The starting design was an antibody Fv set against a RelE/StbE replicon stabilization toxin from Gammaproteobacteria. All structures and binding effects here were computed, not measured.

Target: MRDYKLTKQAFKVLKLLVKNDPKVAKKIKNIINNLRNDSITGESLQGYRQFKKIRAGKYRLIYTYQEEILLIAIIEKRETVYQTFAHLAKCTNFLEK

Starting design: VH: EVQLVQSGAEVKKPGESLKISCKGSGYTFTDYQIAWVRQMPGKGLEWMGMIDPLLDIIRYSPSFQGQVTISADKSITTAYLQWSSLKASDTAMYYCARTIAPDNDALAYWGQGTLVTVSS VL: DIVMTQTPLSSPVTLGQPASISCRSSQSLVSSFPGQRLSWLQQRPGQPPRLLIYKGSDRASGVPDRFSGSGAGTDFTLKISRVEAEDVGVYYCMQVFRFPYTFGGGTKVEIK

Backbone model:
Amino acid sequence: MRDYKLTKQAFKVLKLLVKNDPKVAKKIKNIINNLRNDSITGESLQGYRQFKKIRAGKYRLIYTYQEEILLIAIIEKRETVYQTFAHLAKCTNFLEK
Amino acid sequence: EVQLVQSGAEVKKPGESLKISCKGSGYTFTDYQIAWVRQMPGKGLEWMGMIDPLLDIIRYSPSFQGQVTISADKSITTAYLQWSSLKASDTAMYYCARTIAPDNDALAYWGQGTLVTVSS
Amino acid sequence: DIVMTQTPLSSPVTLGQPASISCRSSQSLVSSFPGQRLSWLQQRPGQPPRLLIYKGSDRASGVPDRFSGSGAGTDFTLKISRVEAEDVGVYYCMQVFRFPYTFGGGTKVEIK
Repeated sequence: MRDYKLTKQAFKVLKLLVKNDPKVAKKIKNIINNLRNDSITGESLQGYRQFKKIRAGKYRLIYTYQEEILLIAIIEKRETVYQTFAHLAKCTNFLEK
Repeated sequence: EVQLVQSGAEVKKPGESLKISCKGSGYTFTDYQIAWVRQMPGKGLEWMGMIDPLLDIIRYSPSFQGQVTISADKSITTAYLQWSSLKASDTAMYYCARTIAPDNDALAYWGQGTLVTVSS
Repeated sequence: DIVMTQTPLSSPVTLGQPASISCRSSQSLVSSFPGQRLSWLQQRPGQPPRLLIYKGSDRASGVPDRFSGSGAGTDFTLKISRVEAEDVGVYYCMQVFRFPYTFGGGTKVEIK
């Protein structure tokens, strides 16, 4: 299995979900482990082919692989996930990760 | 203040089971990961593995995969290291340690250690 | 696995003089993440390890400024500008870049 890391944004949202919506949090845990063992894959993001998206109920996960590590870049509601990604993509450190 | 308090020293015979504990306090338990580190007598440090108590995801060093079980109980803010069948070569000091940040796995806070002695 | 090689194995130092400890990784620790995923630990006799440096050069809370870390890629150095009696112990580098995380073999600092 691959190692994984969460960005600060992804960690913050996941922490809230564990408290407030544990069923969605469990679904996200399962998605992370399935991505770590390559048993599932998401769809490529238009314009950012190194990033992929995958559904977790009303949430989207945006992820990539950096140096063979699974990076969970964003966990966000589907309505705002692209706005959040566009904002973070303007931060140079995020795209270099 | 952040504290990790480990269970007391153990003297065991080969073949016996053992579960040692590491109770965290002074921080939100699910915000950080807990690693287990072995130090055999007179030797250096070995990373055994780590648990993410937020996700209940466990990562093992290949040298320890299948040899030990790492777990946690979030309700009592306690991590565990467990053997189903001890060997004499398991004689060592075992430390738990907490990561410095959610996104950095450097080991900032350490328990006092649990000495495990396995002999006939 | 990333092998961490420390030199020297033992560093006897006159009180008040500098000490320098080298750590070399078998693979580059350069990544897209900020800072180097390399830390330094101190283990005084009979005590648990203590974090001194993380991200290659950042001092942990409460660590005196006589401890400094430097380096990048595969070569890292811990320096103690003026060794004090309380600095006696074994120093370990540890990479937290890639699984499994690994330690160097340790460097014993002692007063001669």

Numbering runs sequentially along each chain. Binder residues are marked HC (heavy chain) or LC (light chain), and unmarked residues belong to the target.

The heavy chain laid HC Leu54 and HC Leu55 across Tyr4 and a helical face bearing Phe11, Leu14 and Val18. Salt bridges to Asp3, Lys5, Lys15 and Lys29 accompanied this packing, while the light chain met the strands around Lys5 and Leu71 and the loop at Glu67.

## Variant 1: HC Arg59His

Predicted binding with HC Arg59His worsened sharply. The CDR-H2 arginine had formed a salt bridge with Asp3, which a shorter, mostly neutral histidine probably could not replace. The variant could not be placed reliably, and the start remained the running best.

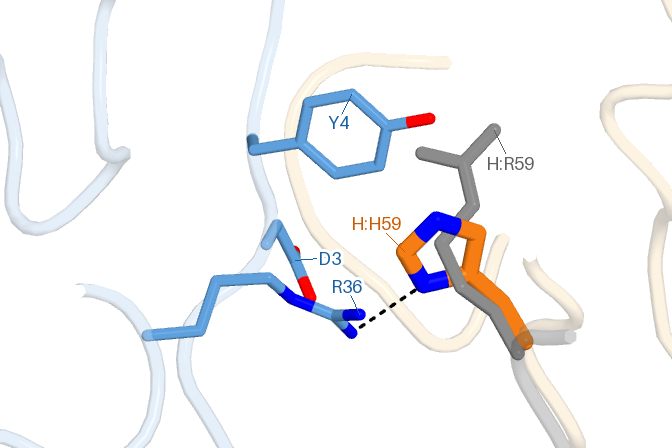
HC Arg59His near Asp3, Tyr4 and Arg36, with the old side chain gray, the new one orange and target residues blue. Dashes in these pictures mark polar contacts in a single prediction; the text goes by what most predictions agree on, which may be fewer bonds.

## Variant 2: LC Ser32Glu

LC Ser32Glu left a weaker predicted binder and was dropped. The CDR-L1 serine had made a backbone hydrogen bond with Glu67. Repulsion between two glutamates is plausible, but the new pose was too uncertain to tell.

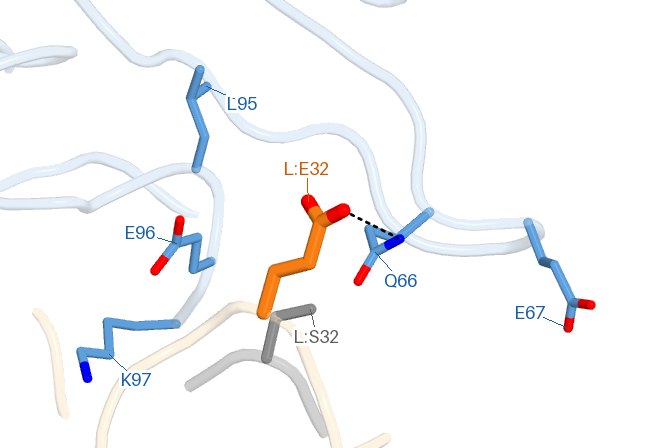
LC Ser32Glu near Gln66, Glu67 and Glu96.

## Variant 3: LC Ser31Phe

With LC Ser31Phe, the modelled hold tightened, giving a new running best. Serine had only grazed Glu67, whereas phenylalanine packed against Lys5, Gln66, Ile69 and Leu71. Covering that partly hydrophobic strand surface likely helped, as may new hydrogen bonds between LC Ser32 and Gln66.

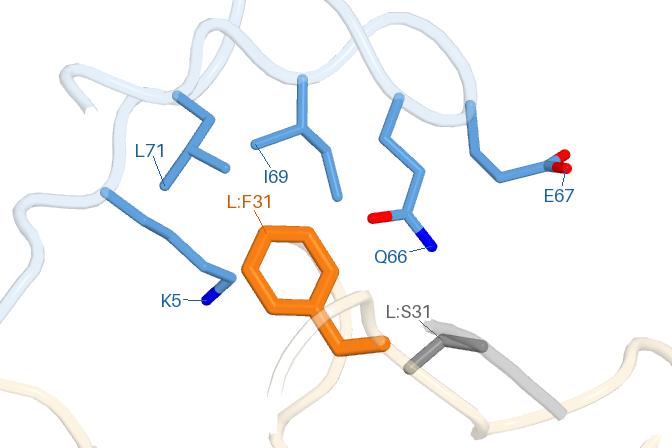
LC Ser31Phe with Lys5, Gln66, Ile69 and Leu71.

## Variant 4: LC Phe99Leu

Against the running best, LC Phe99Leu was predicted to bind better, and it was kept. Both side chains at this CDR-L3 position rested on Asp3, so the contacts did not explain the gain.

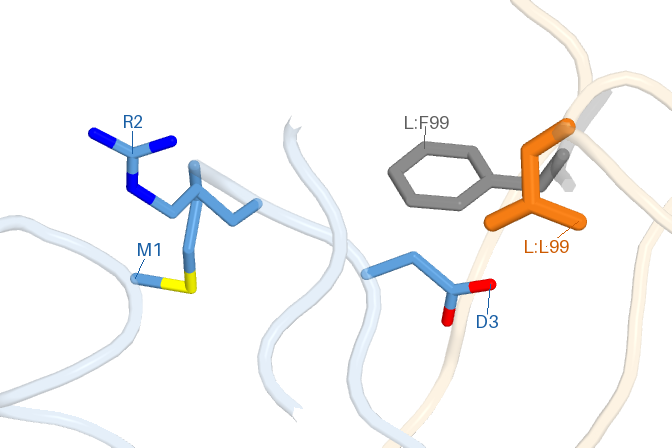
LC Phe99Leu beside Met1, Arg2 and Asp3.

## Variant 5: HC Ile57Gln

Computed binding with HC Ile57Gln worsened, so isoleucine stayed. Glutamine still touched Tyr4 but traded packing on Asn33 for a hydrogen bond to Arg36. Neighbouring contacts shifted too, with HC Leu55 losing its backbone hydrogen bond to Lys29. The polar replacement may have unsettled CDR-H2.

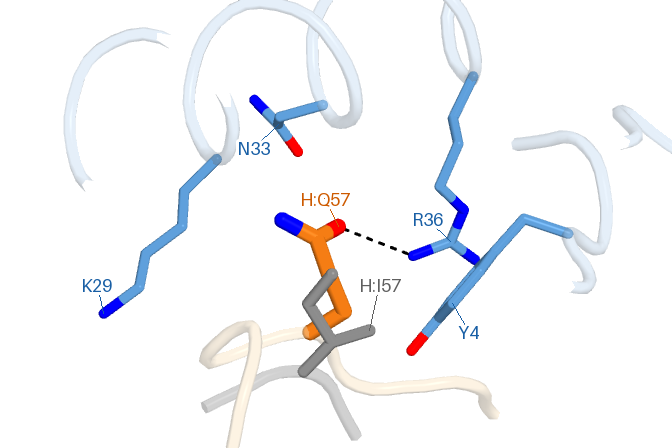
HC Ile57Gln among Tyr4, Lys29, Asn33 and Arg36.

## Variant 6: HC Asp105Trp

HC Asp105Trp left an equally good predicted binder and was not kept. In the running best, this CDR-H3 aspartate only brushed Lys5. Tryptophan merely skimmed Asp3, Tyr4 and Lys5, apparently finding nowhere to bury its ring.

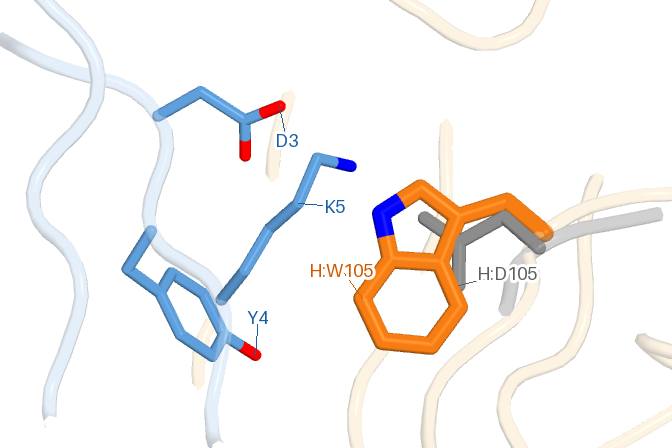
HC Asp105Trp near Asp3, Tyr4 and Lys5.

## Variant 7: HC Asp103Ile

After HC Asp103Ile, the modelled hold was neither tighter nor looser. Isoleucine gave up a salt bridge to Lys8, kept packing against it and added Leu6. Those changes may have cancelled out, and aspartate stayed.

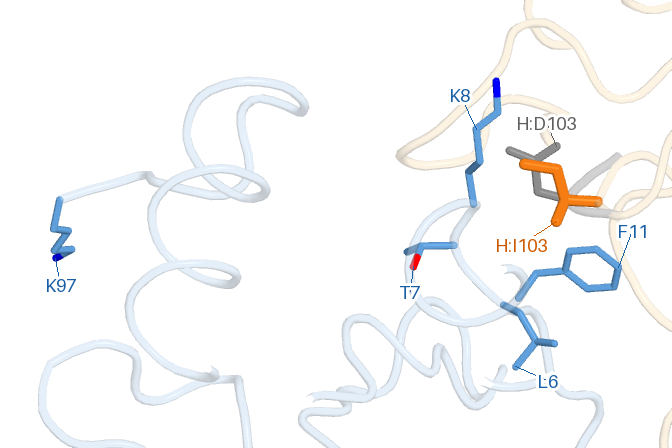
HC Asp103Ile with Leu6, Thr7 and Lys8.

## Variant 8: HC Asp31Tyr

HC Asp31Tyr was predicted to match the running best and was set aside. Both CDR-H1 residues lay against Phe11 and Lys15, but tyrosine lost the salt bridge to Lys15, suggesting that this charge pair was replaceable.

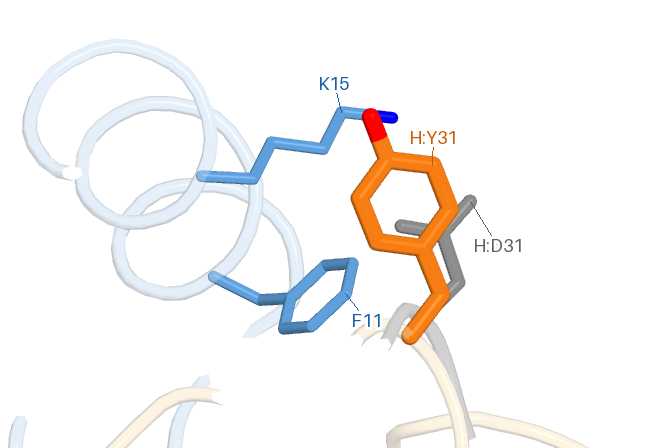
HC Asp31Tyr beside Phe11 and Lys15.

## Variant 9: HC Thr28Ile

Predicted binding with HC Thr28Ile held level. Threonine had no consistent contact and isoleucine scarcely reached Lys15, so the position was probably too peripheral to matter. Threonine stayed.

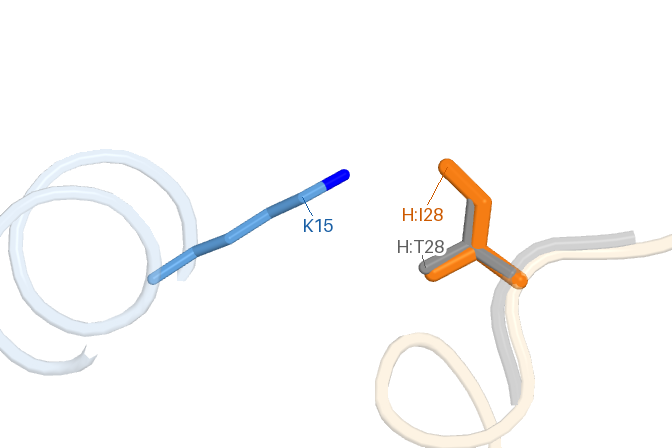
HC Thr28Ile near Lys15.

## Variant 10: LC Ser32Ile

LC Ser32Ile made a stronger predicted binder and joined the running best. Serine had hydrogen-bonded to Gln66. Isoleucine engaged Gln66 through a backbone hydrogen bond and also packed against Leu71 and Phe94. These nonpolar neighbours could explain why it suited the position and glutamate had not. Nearby, LC Gln27 gained a hydrogen bond to Glu67.

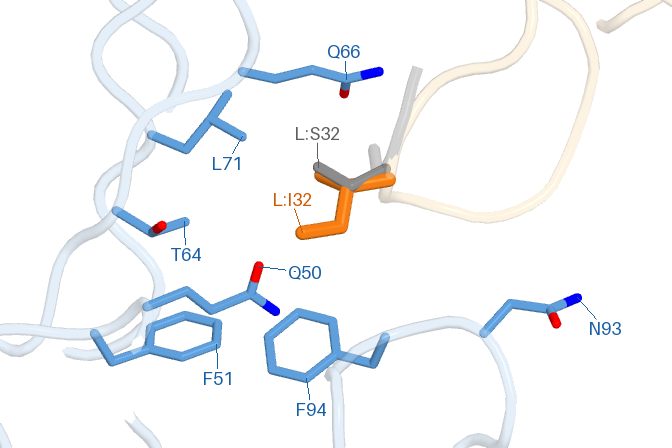
LC Ser32Ile among Phe51, Gln66, Leu71 and Phe94.

## Variant 11: HC Leu54Thr

With HC Leu54Thr, the computed hold loosened, and the edit was dropped. Leucine had spanned Phe11, Leu14 and Val18, while threonine reached only Phe11. The smaller, more polar side chain likely left this hydrophobic helix face poorly covered.

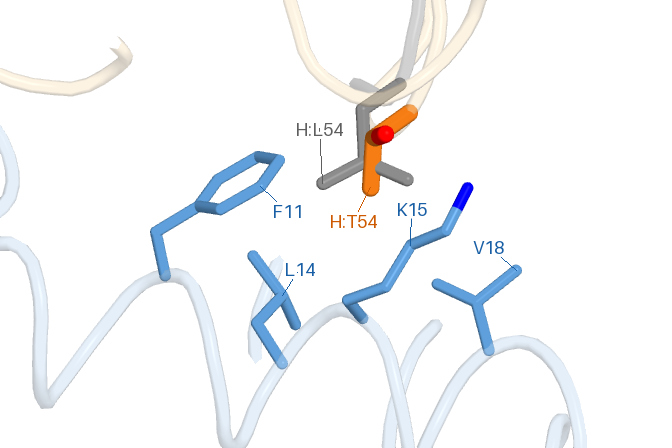
HC Leu54Thr with Phe11, Leu14 and Val18.

## Variant 12: HC Pro102Val

Against the running best, HC Pro102Val left predicted binding about the same. Valine preserved proline's contact with Phe11 and added Lys8, but HC Asp103 slipped off Thr7. The exchange seemed even, and proline stayed.

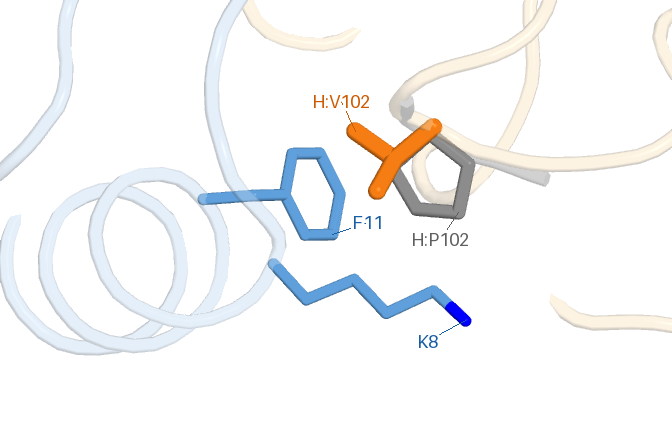
HC Pro102Val beside Lys8 and Phe11.

## Variant 13: LC Phe97Ile

Modelled binding with LC Phe97Ile held, and the edit was not kept. Phenylalanine had leaned on Gln66 and Glu67, whereas isoleucine only grazed Lys5 and Ile69. The ring's packing on those polar residues apparently contributed little.

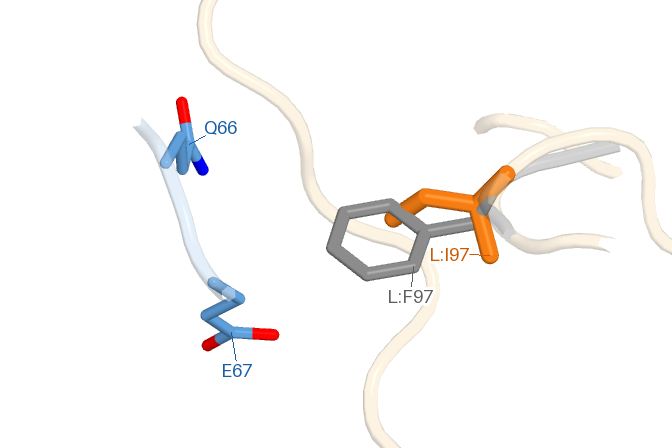
LC Phe97Ile near Gln66 and Glu67.

## Variant 14: HC Gln33Leu

HC Gln33Leu gave a comparable predicted binder and was set aside. Glutamine hardly touched Tyr4 and leucine made no lasting contact, so there was probably little to lose.

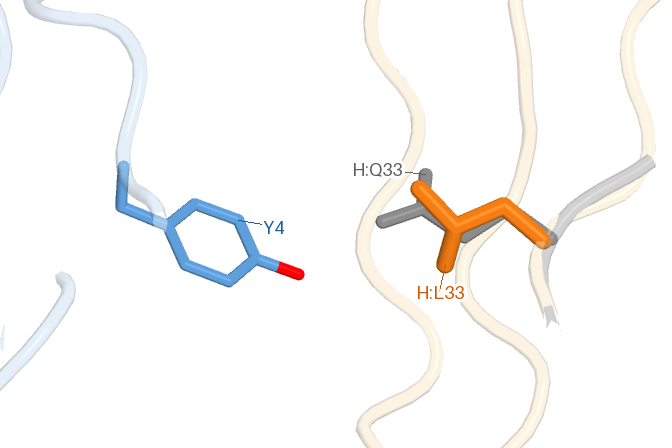
HC Gln33Leu near Tyr4.

## Variant 15: LC Gln27Lys

LC Gln27Lys neither tightened nor loosened the computed hold. Glutamine's hydrogen bond to Glu67 gave way to a glancing contact, with no salt bridge despite the opposite charges. That hydrogen bond seemed dispensable, though glutamine stayed.

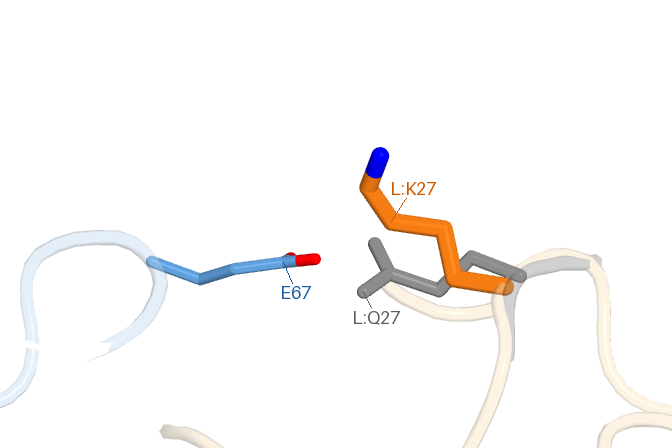
LC Gln27Lys beside Glu67.

## Variant 16: LC Pro34Leu

Against the running best, LC Pro34Leu was predicted to bind far better, and it was carried forward. Proline had by then no stable contact, while leucine packed against Lys5, Thr7 and Leu71. LC Ile32 and LC Phe33 also gained Phe51, although HC Asp105 lost a salt bridge to Lys5. Besides adding nonpolar surface, replacing the rigid proline may have let CDR-L1 settle more closely.

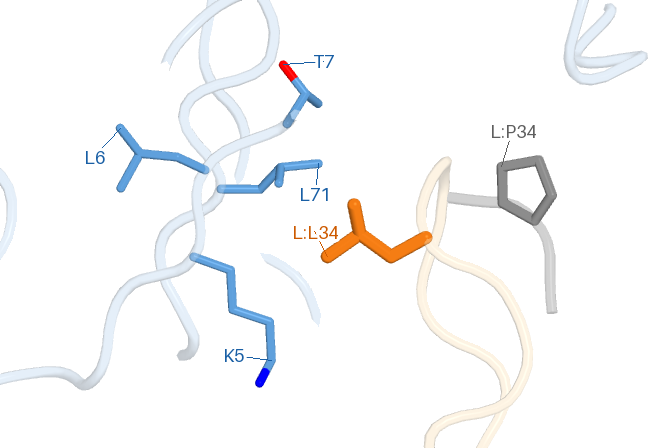
LC Pro34Leu with Lys5, Thr7 and Leu71, the old binder overlaid on the new pose.

## Variant 17: HC Gln33Ile

Predicted binding with HC Gln33Ile held steady, and glutamine again stayed. Like leucine, isoleucine lost the faint touch on Tyr4 and found no replacement, consistent with a position that contributed little.

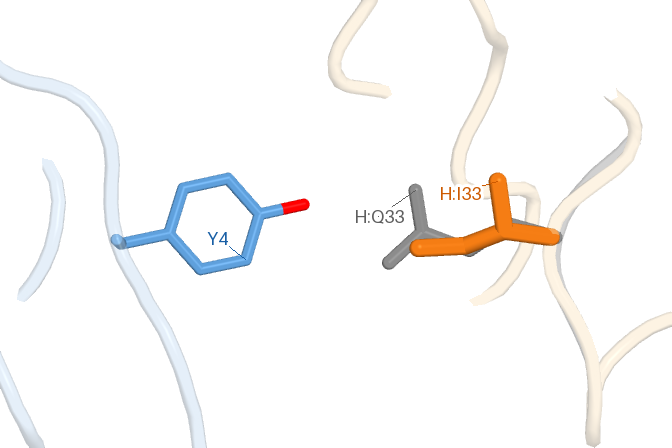
HC Gln33Ile near Tyr4.

## Variant 18: HC Leu54Phe

HC Leu54Phe left an equally good modelled binder and was not adopted. Phenylalanine covered Phe11, Leu14, Lys15 and Val18 as leucine had, adding a backbone hydrogen bond to Lys29, while HC Leu55 lost Leu14. Together with the threonine result, this suggested that leucine was already large enough for the patch.

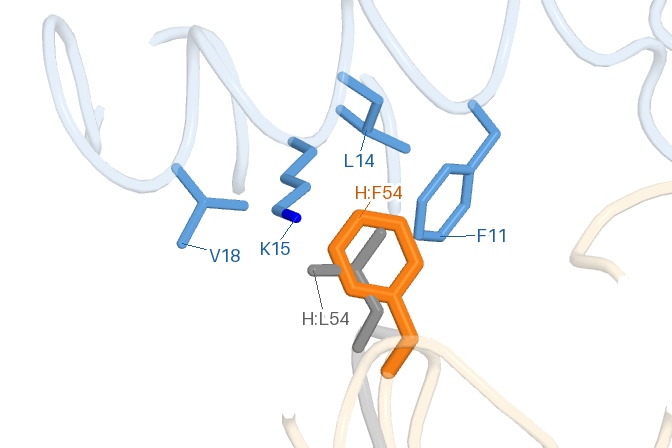
HC Leu54Phe with Phe11, Leu14, Lys15 and Val18.

## The overall best

Variant 16 was the overall best, predicted to bind far better than the start. It carried LC Ser31Phe, LC Ser32Ile, LC Pro34Leu and LC Phe99Leu.

Final design: VH: EVQLVQSGAEVKKPGESLKISCKGSGYTFTDYQIAWVRQMPGKGLEWMGMIDPLLDIIRYSPSFQGQVTISADKSITTAYLQWSSLKASDTAMYYCARTIAPDNDALAYWGQGTLVTVSS VL: DIVMTQTPLSSPVTLGQPASISCRSSQSLVFIFLGQRLSWLQQRPGQPPRLLIYKGSDRASGVPDRFSGSGAGTDFTLKISRVEAEDVGVYYCMQVFRLPYTFGGGTKVEIK

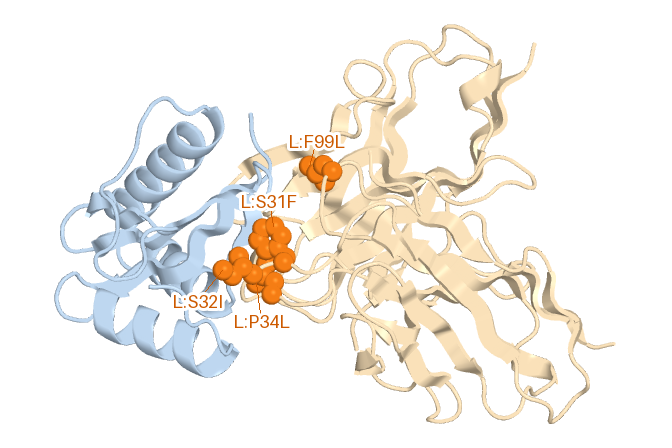
The whole final complex, with the target pale blue, the binder pale orange and side chains that differ from the start as orange spheres.

## What this target wants

The predictions favored a hydrophobic run in CDR-L1. LC Phe31, LC Ile32 and LC Leu34 together covered the strand surface around Lys5, Ile69 and Leu71 and reached Phe51 and Phe94. The unedited LC Phe33 extended this packing to the helix bearing Phe85 and Leu88. In CDR-L3, leucine was preferred to phenylalanine at LC 99, for unclear reasons.

In CDR-H2, they favored leucine or phenylalanine at HC 54 over Phe11, Leu14 and Val18, isoleucine at HC 57 against Tyr4, and arginine at HC 59 paired with Asp3. Edits at the fringes, and those tried in CDR-H3, made little predicted difference.

The choices the predictions warned against were an acidic side chain at LC 32, a small polar one at HC 54, glutamine at HC 57 and, above all, histidine in place of HC Arg59.